User: What is the target?

Reply: It is a bacterial condensation domain-containing protein, possibly just one domain of it. The site is mostly helical, with nonpolar patches beside charged and polar side chains.

User: Here is the target: MQETVKAVSAELQNYADRGIFQNFSLAEQASIGSVNYRFHWLAEMPFNLRLNTQKSEIEIKDVLPAVPFRSKMDKDFRSFLHQRSAESIPSHRRLDDQRFTFSCKNRQEKLSISIGFQSGDGGDAAKTAVNLLHEIFNNFLLEGPYQNYMVEFFNVPEE

And the starting minibinder: MEEVLERLMEVASSDLPVEEKVKLIREVGKKYGVSEKVVEKVVRYARRFSRALEALGIKFNPVGPDGSHRSQNYEDAKKELEQ

Modelled complex:
């Protein structure tokens, strides 16, 4: 088993063991060096992460649905993501853009995030992905500029 | 003063009905001499947070798995208090 797969799986399993993730599962595709992780977290939302060992990349798949390509929200999210490594962000929340690369893709109006890492950094990349999910839901959605989107697309009762 | 802010944010993040949170935040803030500007920032956070949670029918914890506060509104209120 690759050391990267062990490190990423152990990190994510640790969150599940602590009761933070619900319904945690993983599926390896050893022939192509890929692992898919599924879990529920953050208001019981389903998440899908993919480890690609050949690219040394963790993808957070379809984290934000219903975002038209090049819409204001699409642009605002890209800006938000880039700003997470700024010095104005408190150090405990700040993304380390010296160790990791961050990008996002809009496919079929769904945003996915990729975290590129170097050899030996897979476990910390997984931790970074988890922290980034929390950052997005806290400061982009719930307490941020897209609270109304969160209400609309995350099964909110009408008031 | 940092301890008072932590207490206010604990109230803001609690399961109490929003109007109880607001009343308690203002009472504690007044008792310990927290400026009205900081108190009202905490109140605004509590209202926005509680309203979203009630509308979503969910619980959401702004404290991350590492025990750190990840709310920018909390950080802003804390900076104001430290001035």
């Amino acid at each position: 088993m690759q050391e990267t797969v062990k490190a990423v799986s152990a990190e994510l399993q640790n969150y599940a063991d602590r009761g933070i993730f619900q319904n945690f599962s993983l599926a390896e595709q050893a022939s192509i060096g890929s692992v898919n992780y599924r879990f529920h977290w953050l208001a019981e939302m389903p998440f899908n992460l993919r480890l690609n060992t050949q690219k040394s990349e963790i993808e957070i798949k379809d984290v934000l649905p219903a975002v038209p390509f090049r819409s204001k929200m699409d642009k605002d999210f890209r800006s938000f993501l880039h700003q997470r490594s700024a010095e104005s962000i408190p150090s405990h929340r700040r993304l380390d853009d010296q160790r990791f690369t961050f990008s996002c893709k809009n496919r079929q109006e769904k945003l996915s995030i990729s975290i590129g890492f170097q050899s030996g950094d897979g476990g910390d990349a997984a931790k970074t992905a988890v922290n980034l999910l929390h950052e997005i839901f806290n400061n982009f959605l719930l307490e941020g500029p897209y609270q109304n989107y969160m209400v609309e697309f995350f099964n909110v009762p009408e008031e | 003063m940092e301890e008072v802010l932590e207490r206010l944010m604990e109230v803001a993040s609690s399961d109490l009905p929003v109007e109880e949170k607001v009343k308690l935040i203002r009472e504690v803030g007044k008792k310990y001499g927290v400026s009205e500007k900081v108190v009202e920032k905490v109140v605004r956070y509590a209202r926005r947070f509680s309203r979203a949670l009630e509308a979503l029918g969910i619980k959401f914890n702004p404290v991350g798995p590492d025990g750190s506060h990840r709310s920018q509104n909390y950080e802003d209120a804390k900076k104001e208090l430290e001035q």

How are candidates judged?

Reply: Each is compared with the template, the best design so far. All structures and effects on binding come from computation, not measurement.

User: On binder helix 3, F49 touches target L142, and L56 meets target M150, F154 and V156. In the binder's following loop, S68 touches target H92. How would you describe the impact of F49E, L56Y and S68A on predicted binding?

Reply: Negative, most likely, so the start remains the template. No reliable pose emerges, but a charge beside target L142 could spoil a nonpolar contact.

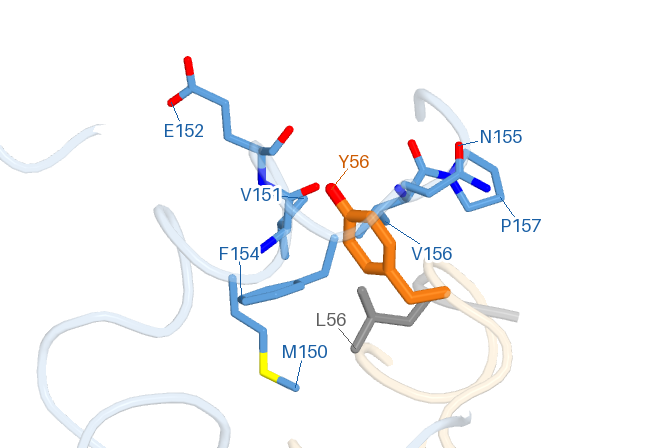
L56Y is overlaid on the template pose near target M150, F154 and V156, with the old side chain gray, the new orange and target residues blue. Throughout, dashed lines are the polar contacts of just the one model drawn; the text follows the consensus of the predictions, so the two can differ.

User: On helix 3, R48 contacts target E143, G144 and Q147, and A52 also touches Q147. On helix 4, E75 meets target P90 and hydrogen-bonds to H92. Do R48Y, A52L and E75Y make this a better binder?

Reply: No, a far worse one, by prediction. The new contacts are uncertain, though both tyrosines may forfeit hydrogen bonds while leucine adds awkward bulk.

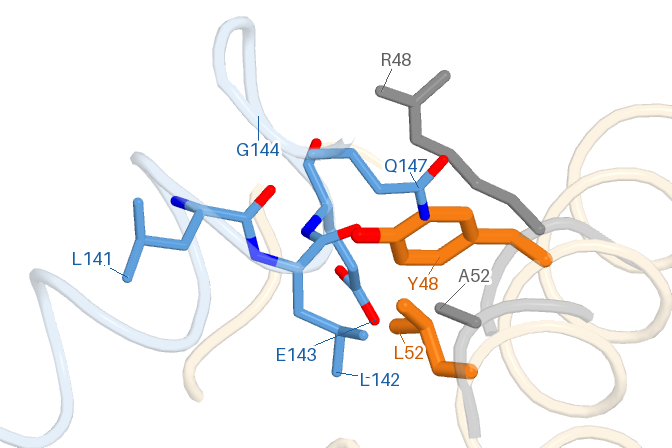
R48Y and A52L are overlaid on the template pose near target E143, G144 and Q147.

User: Loop residue R70 forms a salt bridge with target E135 and hydrogen-bonds to the backbone of H92. Suppose someone swapped in R70Y, with L56H beside target M150 and E75T beside target P90. Would that be an upgrade?

Reply: No, a predicted downgrade, with no dependable placement. Tyrosine cannot form that salt bridge, and histidine may be too polar for its patch.

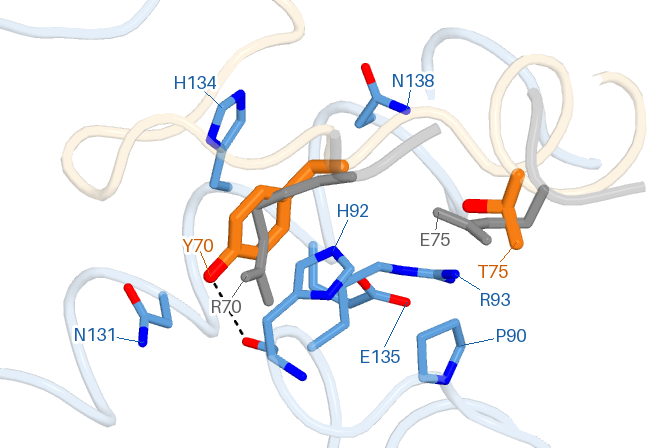
R70Y and E75T appear with target P90, H92, R93 and E135.

User: Loop residue P62 only grazes target H134 and N138. Is a candidate combining P62S with R70Y and E75G, both at positions contacting target H92, a weaker or stronger partner?

Reply: Much weaker, the prediction suggests. Its pose is unresolved; besides losing arginine, it may suffer from a looser loop and a glycine that destabilizes helix 4.

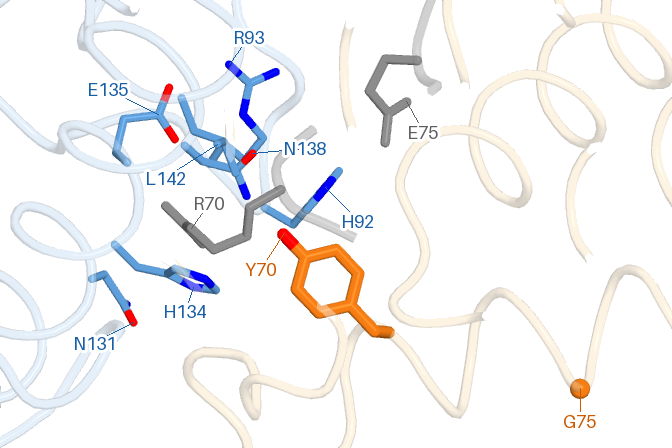
R70Y and E75G are overlaid on the template pose near target H92, R93 and E135.

User: In the loop, F60 nestles among target L42, H134, F137, N138 and L142. N61's backbone hydrogen-bonds to target H134, and S71 bonds to target E143. Does the F60Q, N61Y, S71T candidate bind less or more avidly than the template?

Reply: Far less avidly, it is predicted. No trustworthy contacts emerge, but glutamine seems a poor substitute for a ring in largely nonpolar surroundings.

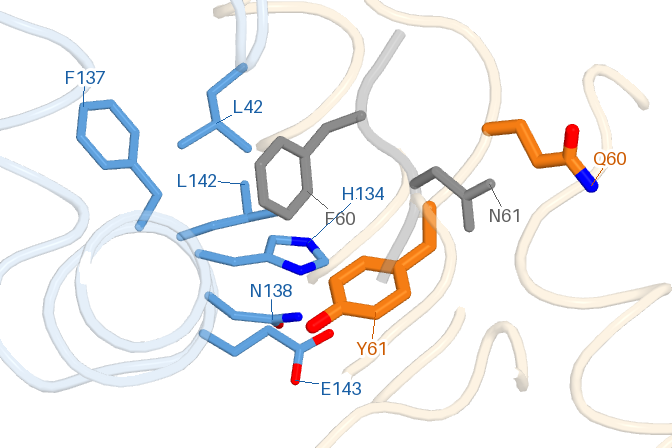
F60Q and N61Y are overlaid on the template pose near target L42, H134 and F137.

User: Loop residue P65 rests against target Y15, I20 and W41, while N73 on helix 4 brushes target E143, the partner of binder S71. Do P65F, S71T and N73S enhance affinity over the template?

Reply: No, computed affinity is greatly diminished, and the placement is unclear. Phenylalanine may be too large here, and it lacks proline's backbone constraint.

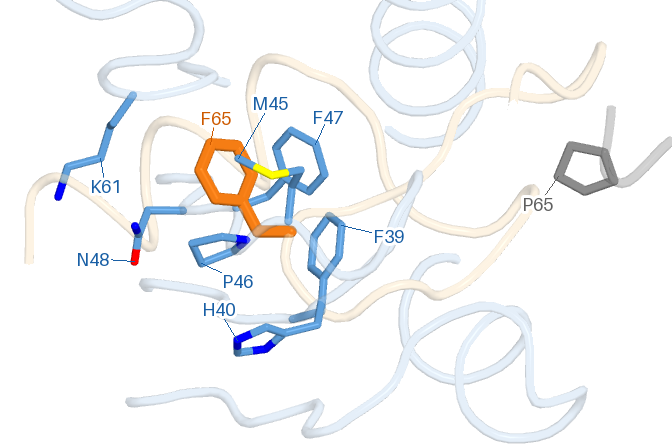
P65F is overlaid on the template pose with target F39, H40 and M45.

User: Loop residue I58 touches target A43, while R70 and S71 engage target E135 and E143. How would you describe the impact of I58V, R70I and S71L?

Reply: Strongly negative, the prediction says. Without a credible pose, I can only infer that hydrocarbon side chains leave those glutamates short of polar partners.

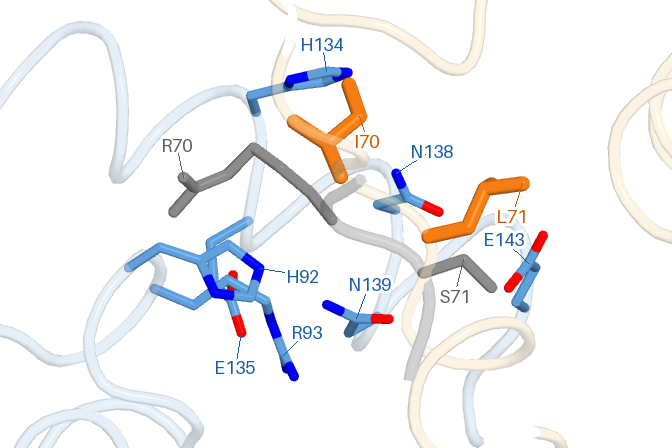
R70I and S71L are overlaid on the template pose near target H92, E135 and E143.

User: L56 lies against target M150, F154 and V156. In the loop, S68 touches target H92 and H69's backbone hydrogen-bonds to it. Do L56I, S68Y and H69W make this a better binder?

Reply: Yes, a far better one by prediction, and it becomes the template. I56 keeps only M150, Y68 leans on H92, and W69 retains the backbone bond. Binder R51, A55 and Q72 gain contacts with target Q147, V151 and E143, respectively. The aromatics may steady the loop, but no mutation can be credited alone.

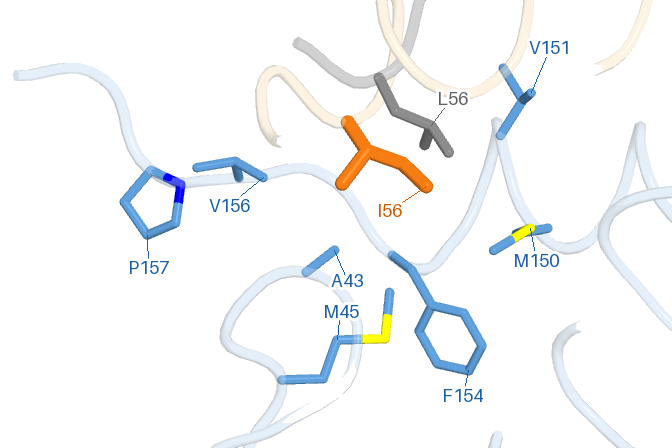
L56I appears with target M150, V151 and F154.

User: On helix 3, R48 hydrogen-bonds to target G144's backbone, and R51 to target Q147 and N148. Loop residue K59 skims target A43. Would swapping in R48Y, R51L and K59Y be an upgrade?

Reply: No, a large predicted downgrade, so the template stays. The binder's position is uncertain, but losing both arginines plausibly strips helix 3 of polar anchors.

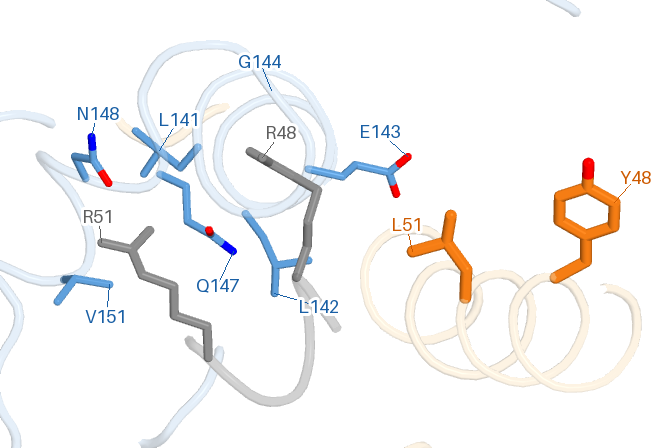
R48Y and R51L are overlaid on the template pose near target G144, Q147 and N148.

User: I56 touches target M150, P65 sits against target Y15 and W41, and R70 pairs with target E135. Is the I56L, P65V, R70E candidate a weaker or stronger partner?

Reply: Much weaker, it appears from the prediction, with no settled pose. Glutamate may repel E135, and valine may not hold the loop's shape.

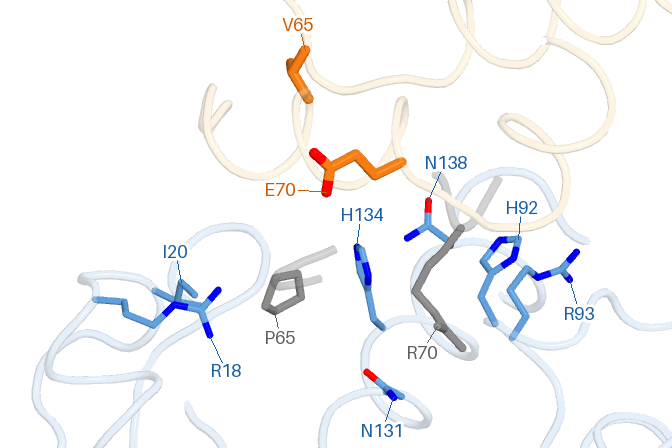
R70E and P65V are overlaid on the template pose near target R18, I20 and R93.

User: F60 contacts target L42, F137, N138 and L142. On helix 4, Q72 hydrogen-bonds to target R93, and E75 forms a salt bridge with it. Does the F60W, Q72L, E75D candidate bind less or more avidly?

Reply: Far less avidly, as modelled. Its contacts cannot be trusted, but tryptophan may crowd the patch, leucine lacks a hydrogen-bonding side chain, and aspartate may fall short of R93.

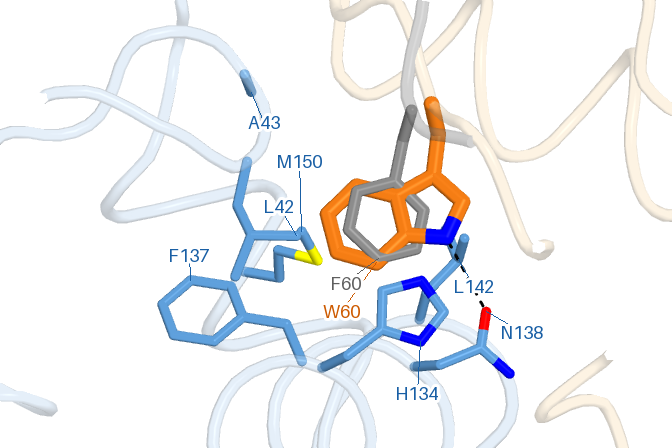
F60W appears with target L42, F137 and L142.

User: F49 touches target L142, P62 grazes target H134 and N138, and R70 reaches target H92, N131 and E135. Do F49L, P62Y and R70V enhance affinity?

Reply: No, expected affinity is sharply diminished. No clear arrangement emerges, though valine's lack of reach and charge is a plausible contributor.

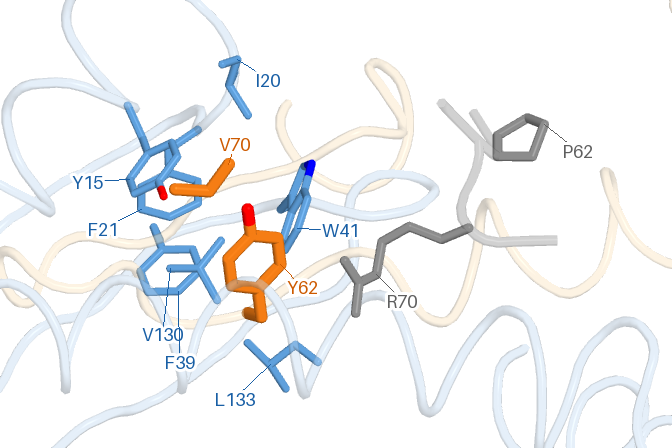
R70V and P62Y are overlaid on the template pose with target Y15, I20 and W41.

User: R51 bonds to target Q147 and N148, F60 lies against target F137 and L142, and loop residue V63 brushes target H134. How would you describe the impact of R51V, F60R and V63L on predicted binding?

Reply: Strongly negative, most likely, and the pose shifts. V51 touches target V156, L63 meets target H134 and F137, and R60 reaches target Q22 and the backbone of G19. Binder R48 loses its bond to target G144. Arginine may be unsuited to the nonpolar patch, encouraging the shift.

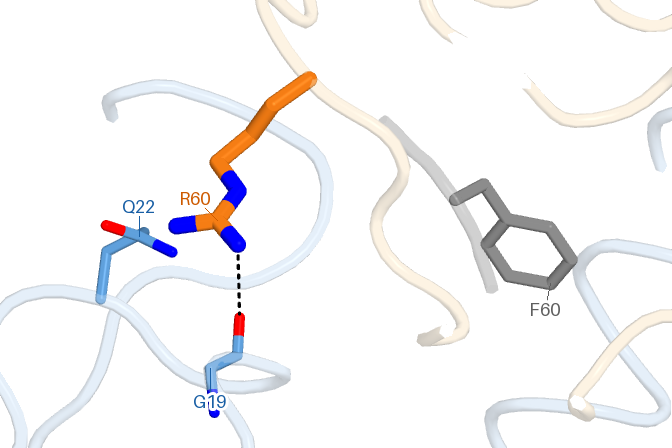
F60R appears near target G19 and Q22, with the old binder laid onto the new pose.

User: F49 touches target L142, I56 touches target M150, and N73's backbone bonds to target E143. Do F49V, I56L and N73T make this a better binder?

Reply: Yes, they are predicted to, and this becomes the template. V49 hardly reaches L142, although binder R48 now contacts it. L56 meets target M150, V151 and F154, and T73 adds a side-chain hydrogen bond to E143. That bond and leucine's broader packing may outweigh the lost ring.

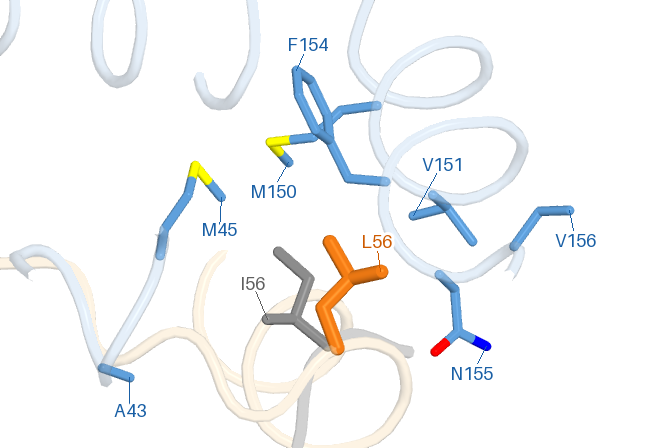
I56L appears with target M150, V151 and F154.

User: P65 now contacts target Y15, W41, V130 and H134. R70 bonds to target H92's backbone, and E75 pairs with target R93. Suppose someone swapped in P65A, R70K and E75K. Would that be an upgrade?

Reply: No, a steep predicted downgrade, leaving the template unchanged. The pose is unreliable, but K75 may repel R93, alanine offers less surface, and K70 may not reproduce arginine's hydrogen bonding.

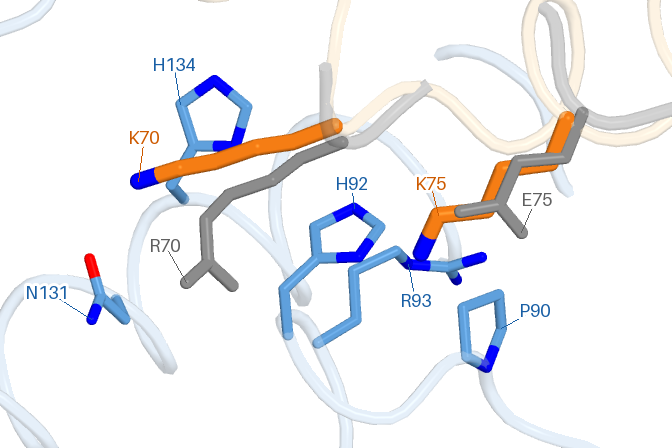
R70K and E75K are overlaid on the template pose near target P90, H92 and R93.

User: Which design ranks best overall?

Reply: The one carrying F49V, S68Y, H69W and N73T, with leucine restored at 56. It is predicted to bind far better than the start, with a confidently modelled interface.

Its sequence is: MEEVLERLMEVASSDLPVEEKVKLIREVGKKYGVSEKVVEKVVRYARRVSRALEALGIKFNPVGPDGYWRSQTYEDAKKELEQ

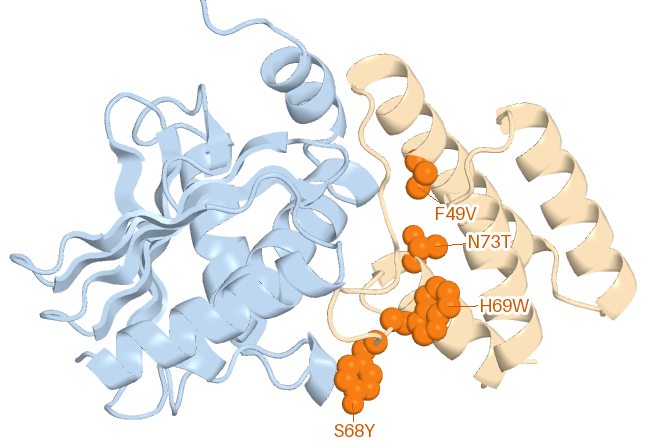
The final complex shows the target in pale blue and the binder in pale orange, with side chains that differ from the start as orange spheres.

User: What does this target want from a binder?

Reply: The predictions favor nonpolar side chains on its nonpolar patches: binder L56 against target M150 and F154, I58 against target L42 and M45, F60 against target F137 and L142, and P65 against target Y15 and W41. Aromatics at binder 68 and 69, beside target H92, accompany the largest gain, while position 49 can do without a ring.

They also favor polar partners around those patches. Binder R48 and R51 hydrogen-bond along target L142 to N148, R70 reaches target H92's backbone, S71 and T73 offer hydroxyls to target E143, and Q72 and an acidic E75 engage target R93.

They disfavor charges on the nonpolar patches and charge reversal at binder 70 or 75. Every candidate replacing binder R48, R51, F60, P62, P65, R70, S71 or E75 ranks lower, although the mutations come in groups, so each position's importance remains an inference.